The target is uL23, a protein of the large subunit of the bacterial ribosome.

Target sequence: MNAADILIAPVVSEKSYAGLADRKYTFKVHQRAHKTQVRHAVEELFGVKVDSVNIVKVQAKPKRRGAFKGTRPGWKKAIVQLREGEKIEIFEGAQV

Starting sequence of the 93-residue helical minibinder: SQRARETYIMILFLMRKLITKLRRVRAMRRPRREAERIYEAFFRAGGADARRYARRIRELLRRARGLLTPDQLRDYEDTVDEIEREADELERQ

Here is the predicted structure of the unmutated complex.
């Protein structure tokens, strides 16, 4: 399972945005992902150094997406803190 | 607006993942270069024209289908669908 398979999507919420000041980025990750895989995936995908990874398991729940029926299998949320001086540019990119 | 920023981030993230998958396969050099061009152009545009980029991304997914499991393809397609829905919502405002 490579980096693109480990990291499913960014988690973009008010809480996750608040963590950016502390170099914390939150991702939805594969259900079978563990800390070492997530660390390597973030480092490979974005070219940054990771200080720590915290995995949070998320129970399956009804999705808010209209067309996709039911819930997907359970998934994990990973809170990744980067080394000082590191950042992930897509979260810092120019908007409007 | 936060919704526009979310769409921007989701597109760039999807493109980064797709480029990473395509980089591993020599036969996908041309699709990879196209994906890199989309990434750069969308980054410079600051998120404008998300619907147009969603169409180009779907074409790339079709070309890259053999590199993705059915679950992975569904995840990518669901992300593109969400991006288009967010783009439609922004245009109504």
């Amino acid at each position: 399972m490579n980096a693109a398979d480990i990291l499913i999507a960014p988690v973009v919420s008010e809480k996750s945005y608040a963590g950016l000041a502390d170099r914390k980025y939150t991702f939805k990750v594969h259900q079978r992902a563990h800390k070492t895989q997530v660390r390597h995936a973030v480092e490979e995908l974005f070219g940054v150094k990771v200080d720590s990874v915290n995995i949070v398991k998320v129970q399956a729940k009804p999705k808010r997406r209209g067309a996709f029926k039911g819930t997907r299998p359970g998934w994990k949320k990973a809170i990744v803190q980067l080394r000082e001086g590191e950042k992930i540019e897509i979260f810092e990119g120019a908007q409007v | 607006s936060q919704r526009a920023r979310e769409t921007y981030i989701m597109i760039l993230f999807l493109m980064r993942k797709l480029i990473t998958k395509l980089r591993r396969v020599r036969a996908m050099r041309r699709p990879r270069r196209e994906a890199e061009r989309i990434y750069e152009a969308f980054f410079r545009a600051g998120g404008a024209d998300a619907r147009r980029y969603a169409r180009r991304i779907r074409e790339l997914l079709r070309r890259a289908r053999g590199l993705l499991t059915p679950d992975q393809l569904r995840d990518y397609e669901d992300t593109v669908d969400e991006i288009e829905r967010e783009a439609d919502e922004l245009e109504r405002q």

The site on the target combines a stretch near its N-terminus, including A4, L7, I8, A9, P10 and V12, with F27 on a strand and L45, F46, I90 and F91 on helices. The binder meets this largely hydrophobic surface mainly through helix 1. All structures and binding changes here are computed predictions, unconfirmed by measurement. Each round makes substitutions in the best binder so far, called the template.

Round 1. What is the expected binding outcome of F13->M?

Result: Probably unchanged binding. On helix 1, phenylalanine lies against target L7, I8, A9, P10, F27, F46 and I90. Methionine gives up I8, F46 and I90 but keeps the rest, which suggests that a flexible hydrophobic side chain can serve here. The template keeps F13.

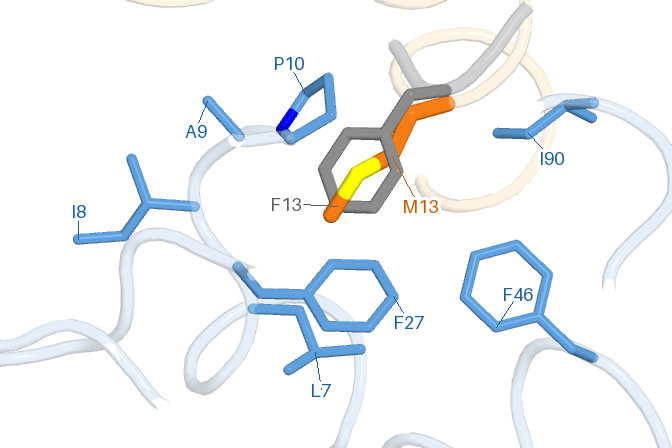
F13->M among target L7, I8, A9, P10, F27, F46 and I90, with the old side chain gray, the new one orange and target residues blue. In every panel, a dashed line is a polar contact in that particular model; the text counts only contacts that most of the models share.

Round 2. Verdict on R74->Q?

Result: Predicted to be neutral. Neither side chain at this helix 4 position makes lasting contact with the target, which may be why removing the charge matters little. R74 stays.

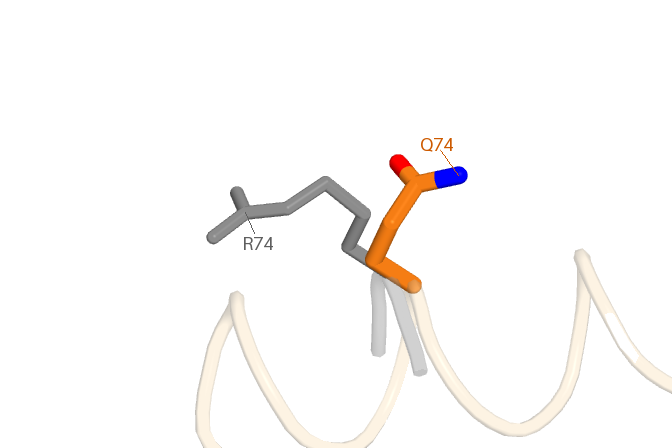
R74->Q, with the old binder overlaid on the new pose and no target residue close enough to draw.

Round 3. Do K17->F and A35->L damage the interface?

Result: Yes, binding likely suffers greatly. K17 on helix 1 touches target A4 and hydrogen-bonds to the backbone of target L7 and I8, while A35 on helix 2 has no steady contact. The variant cannot be placed reliably. Phenylalanine's inability to make those bonds is a plausible cause, though A35->L may contribute. Neither is kept.

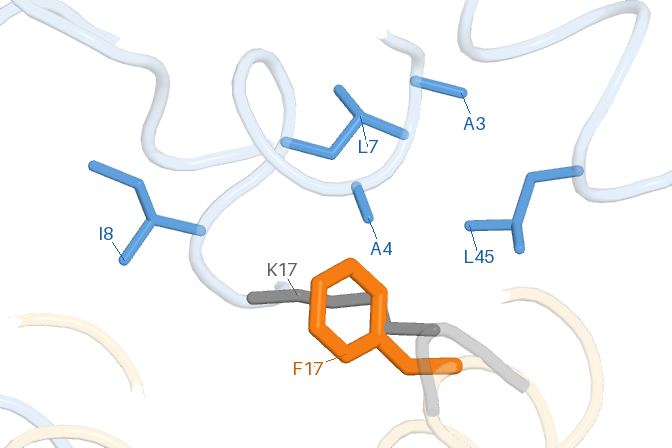
K17->F beside target A3, A4, L7, I8 and L45.

Round 4. Does F13->R strengthen or weaken the complex?

Result: It greatly weakens the modelled complex. The binder adopts a different pose, with arginine touching target I90 and E92 and hydrogen-bonding to the backbone of E89 and E92. The hydrophobic patch that housed phenylalanine probably cannot accommodate a charge. F13 stays.

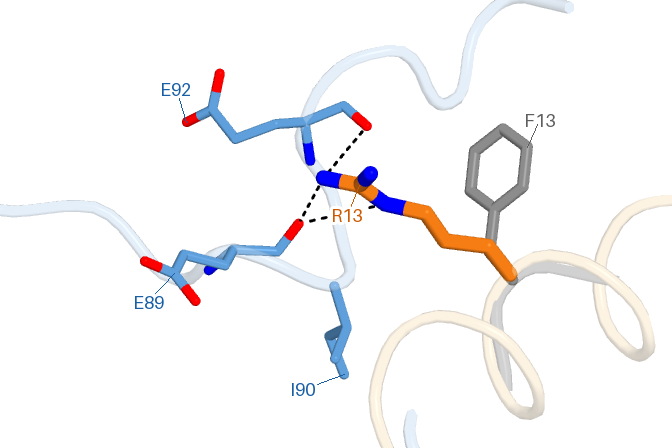
F13->R near target E89, I90 and E92, with the old binder overlaid on the new pose.

Round 5. Does T20->Y leave affinity as it is?

Result: No, predicted affinity increases. Threonine on helix 1 reaches only target L45. Tyrosine also lies against target N2, A3, A4 and E44 and hydrogen-bonds to E44, so its long, hydroxyl-tipped side chain seems to fill space that threonine leaves open. Y20 joins the template.

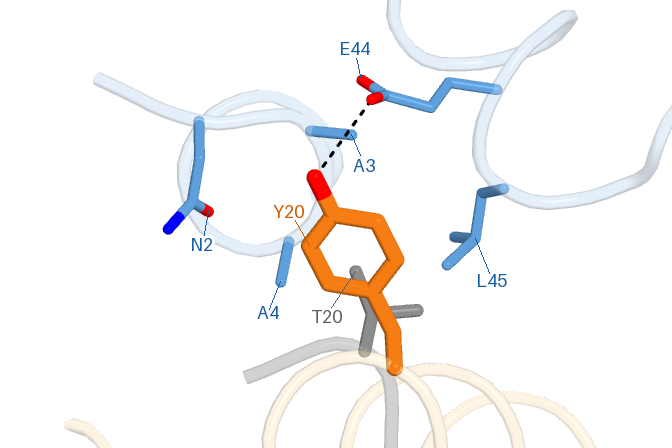
T20->Y with target N2, A3, A4, E44 and L45.

Round 6. Does the R5->M variant hold onto the target as well as before?

Result: Yes, about as well, by prediction. In this template, R5 on helix 1 rests against target A94. Methionine keeps that contact and adds target Y17, without evident benefit. R5 stays.

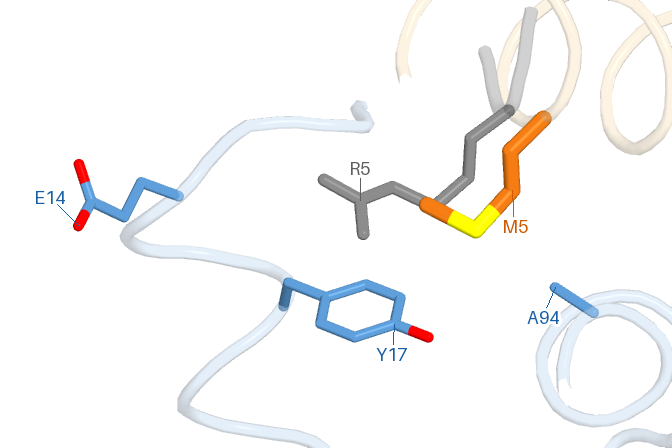
R5->M near target E14, Y17 and A94.

Round 7. What is the expected binding outcome of Y20->I with F43->Y?

Result: Probably diminished binding. Isoleucine touches only target L45, giving up tyrosine's wider coverage and its bond to target E44. Position 43 on helix 2 meets target E89 with either ring. The contacts point to position 20, although the pair does not isolate it. Both are dropped.

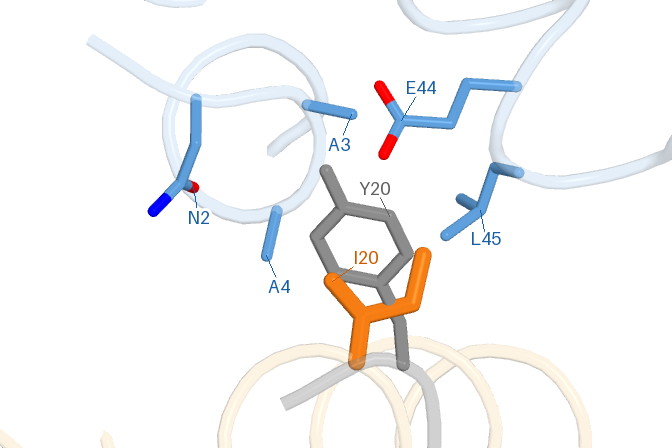
Y20->I with target N2, A3, A4, E44 and L45.

Round 8. Verdict on M10->E with G46->S?

Result: Predicted to be beneficial. Methionine on helix 1 touches target A9 and P10, glutamate only P10. Loop position 46 makes no steady contact either way, and binder K17 loses a bond to the backbone of target A4. These contacts do not explain the gain. Both substitutions join the template.

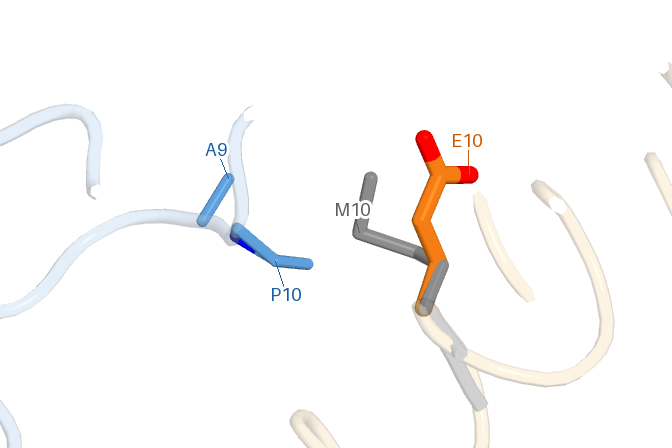
M10->E beside target A9 and P10.

Round 9. Do A4->R, R16->M and E82->R damage the interface?

Result: Yes, binding likely suffers severely. R16 on helix 1 lies against target L45 and F46 and hydrogen-bonds to the L45 backbone, whereas methionine keeps only F46. Binder positions 4 and 82, on helices 1 and 4, remain out of contact. Binder I9, E10 and F43 each lose a contact, and a new salt bridge from binder R24 to target E44 apparently cannot compensate. None is kept.

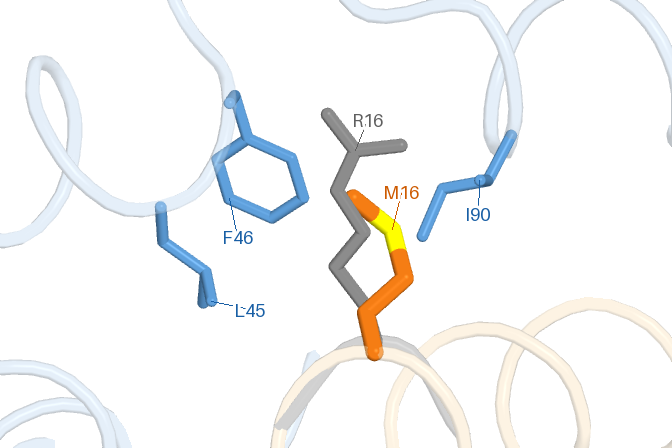
R16->M with target L45, F46 and I90.

Round 10. Do A4->R and R16->M strengthen or weaken the complex?

Result: They are predicted to weaken it greatly. Binder position 4 still makes no steady contact, and M16 again touches target F46 while losing L45. The decline therefore does not require E82->R. The template is unchanged.

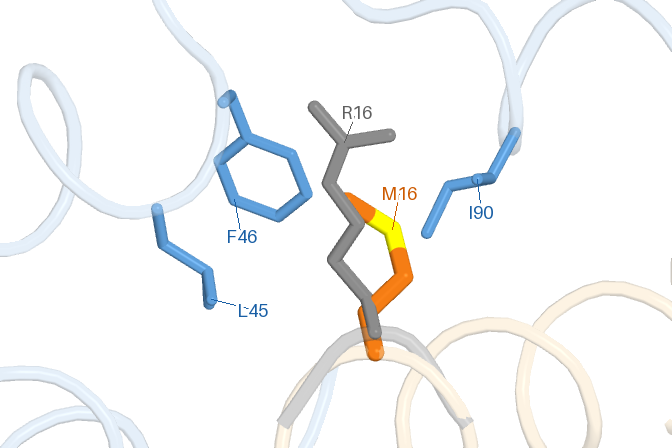
R16->M beside target L45, F46 and I90.

Round 11. Do Y8->V and E10->Y leave affinity intact?

Result: No, predicted affinity drops. On helix 1, the shorter valine loses Y8's contact with target A94, while Y10 adds target A9 to P10. Binder K17 switches a backbone bond from target I8 to A4, and binder R5 and Q72 lose target Y17 and D5, respectively. Either substitution could be responsible, and neither is kept.

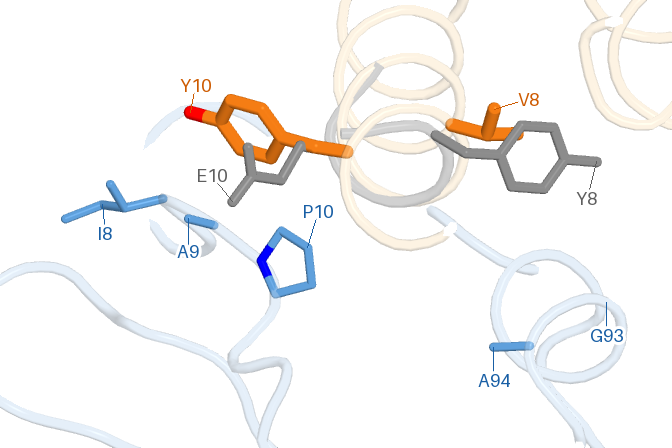
Y8->V and E10->Y with target I8, A9, P10, G93 and A94.

Round 12. Does the R16->M variant hold onto the target as well as before?

Result: No, it is expected to hold on far less well. Methionine touches both target L45 and F46 this time, but cannot hydrogen-bond to the L45 backbone, and binder E10 loses target P10. This substitution alone produces a large decline, suggesting that arginine's charged, hydrogen-bonding tip supplies something hydrophobic contact cannot. R16 stays.

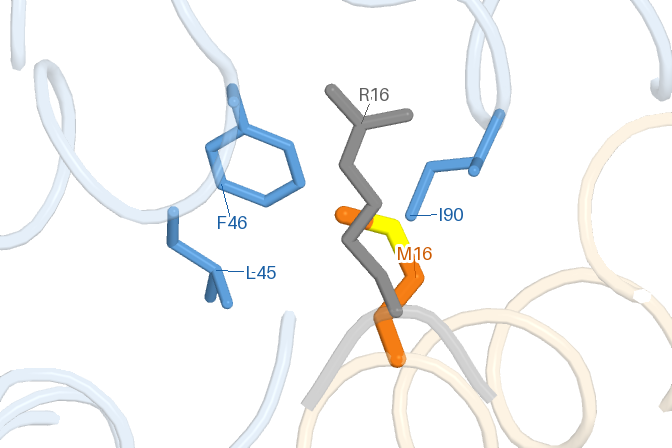
R16->M against target L45 and F46, with I90 also drawn.

Round 13. What is the expected binding outcome of L18->F, F43->L and E82->R?

Result: Probably improved binding. Position 18 on helix 1 remains out of contact, leucine keeps F43's contact with target E89, and R82 only grazes target I8. Binder K17, Y20 and R23 gain bonds to the backbone of target A4, A3 and E44, respectively, while links to target P10, I8 and D5 are lost elsewhere. Helix 1 may be settling more favorably, but no single substitution can take the credit. All three join the template.

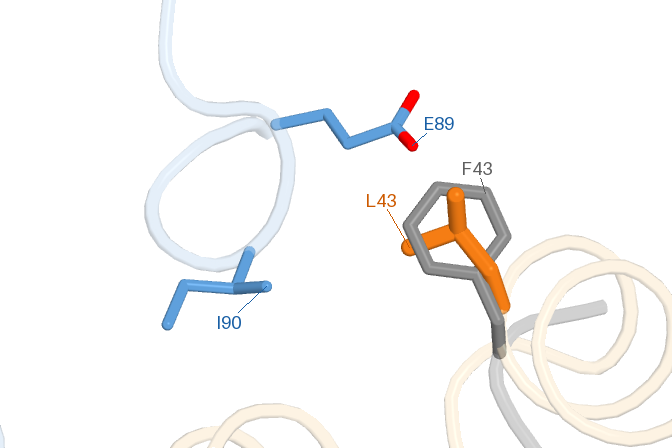
F43->L beside target E89 and I90.

Round 14. Verdict on R5->K, E6->I and R16->Q?

Result: Predicted to be strongly detrimental. R5 now hydrogen-bonds to the backbone of target F91 and A94, and lysine loses both bonds along with the contact to target Y17. Position 6, also on helix 1, still touches target V12, and glutamine preserves R16's contacts and backbone bond. Binder Y20 and R23 also lose backbone bonds. The lost bonds may matter, as may the charges removed at positions 6 and 16. None is kept.

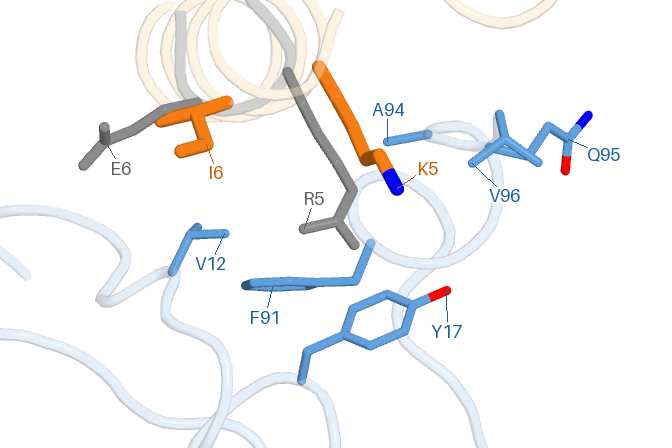
R5->K and E6->I with target V12, Y17, F91 and A94.

Round 15. Do S1->F and E6->V damage the interface?

Result: Yes, binding likely suffers greatly. The binder's first residue makes no steady contact either way, and valine touches target V12 as glutamate does. Binder R24 loses target N2, while K17 regains its bond to target I8. These small shifts do not explain so large a decline. Both substitutions are dropped.

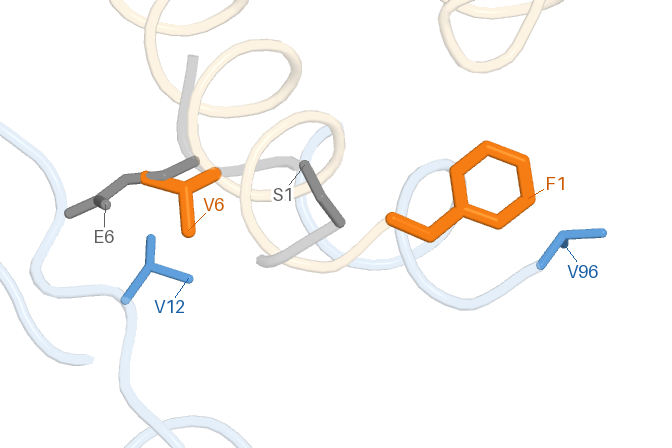
S1->F and E6->V with target V12 and V96.

Round 16. Do Y20->Q and R24->H strengthen or weaken the complex?

Result: They sharply weaken the modelled complex. Glutamine keeps the bond to target E44 and the contact with L45, but leaves N2, A3 and A4. Histidine, a turn further along helix 1, loses R24's contact with target N2. Bonding to E44 seems insufficient without coverage of the target's N-terminus. The template is unchanged.

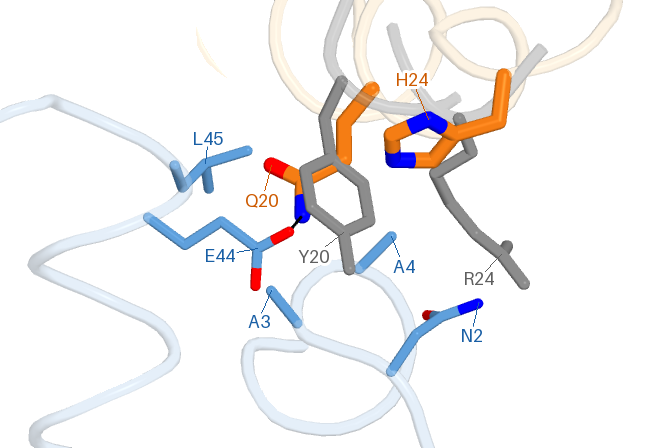
Y20->Q and R24->H with target N2, A3, A4, E44 and L45.

Round 17. Do Y8->M and F13->Q leave affinity intact?

Result: No, predicted affinity drops steeply. In the template, Y8 lies against target A94 and V96, and F13 covers the central hydrophobic patch. The variant has no dependable pose, so its contacts are unknown. Polar glutamine probably suits that patch poorly, as arginine does, though Y8->M may add to the loss. Neither is kept.

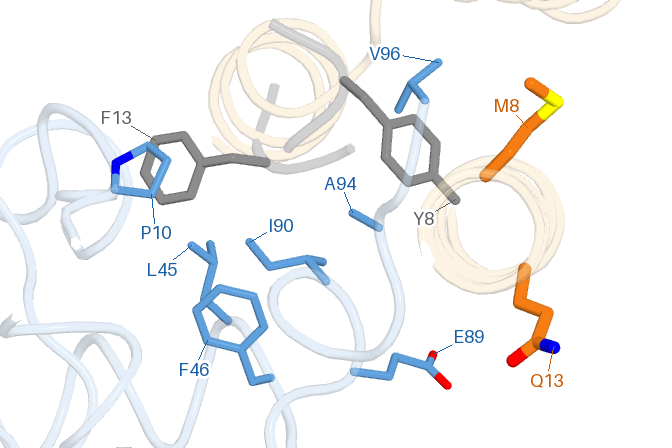
Y8->M and F13->Q near target P10, F46, I90, A94 and V96, with the variant overlaid on the earlier design's pose.

Round 18. Does the variant with Q2->E, Y20->T and L43->K hold onto the target as well as before?

Result: No, it is predicted to hold on much less well. Position 2 on helix 1 loses a faint contact with target V12, and threonine again reaches only target L45. K43 forms a salt bridge with target E89, but binder Y39 loses its bond to that residue. Round 5 suggests that losing tyrosine accounts for at least part of the decline. None is kept.

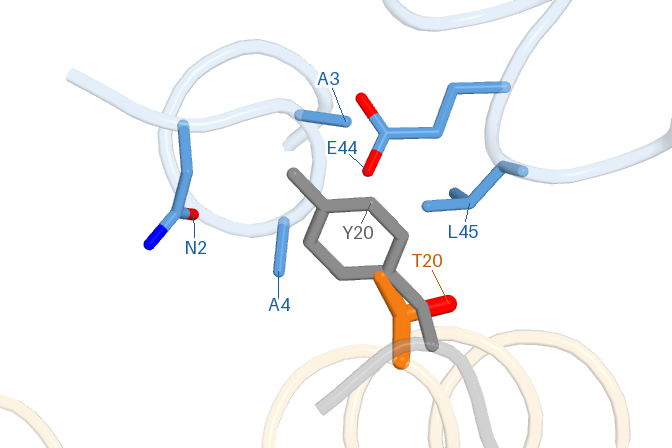
Y20->T with target N2, A3, A4, E44 and L45.

The best design is the template from round 13, which carries M10->E, L18->F, T20->Y, F43->L, G46->S and E82->R. It is predicted to bind far better than the starting design, and its interface is modelled with confidence.

Final sequence: SQRARETYIEILFLMRKFIYKLRRVRAMRRPRREAERIYEAFLRASGADARRYARRIRELLRRARGLLTPDQLRDYEDTVDRIEREADELERQ

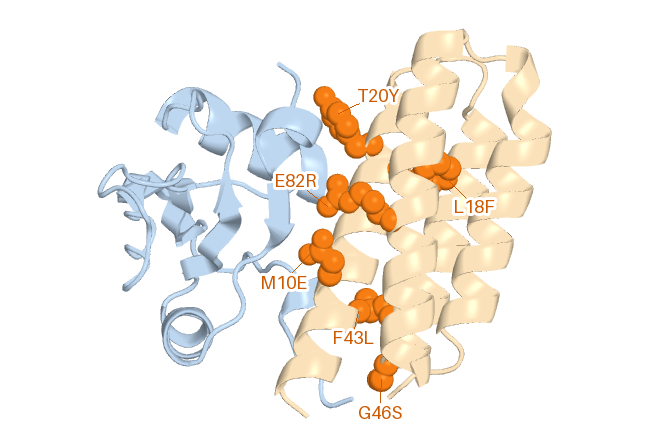
The whole final complex, with the target pale blue, the binder pale orange and side chains that differ from the start as orange spheres.

For this target, the predictions favor a binder helix with a hydrophobic center flanked by side chains that hydrogen-bond to the target's backbone. Binder I9, L12 and F13 form that center, with methionine tolerated at 13. Around it, they favor arginine at 16 to reach the backbone of target L45, and tyrosine at 20 to span the target's N-terminus and E44. Binder R5 also bonds to backbone, although methionine is tolerated there in an earlier template. Support for keeping binder E6, Y8 and K17, and for the adopted substitutions other than T20->Y, comes only from combined changes. The predictions disfavor methionine at 16, arginine and probably other polar side chains at 13, and smaller side chains at 20 that leave the target's N-terminus uncovered.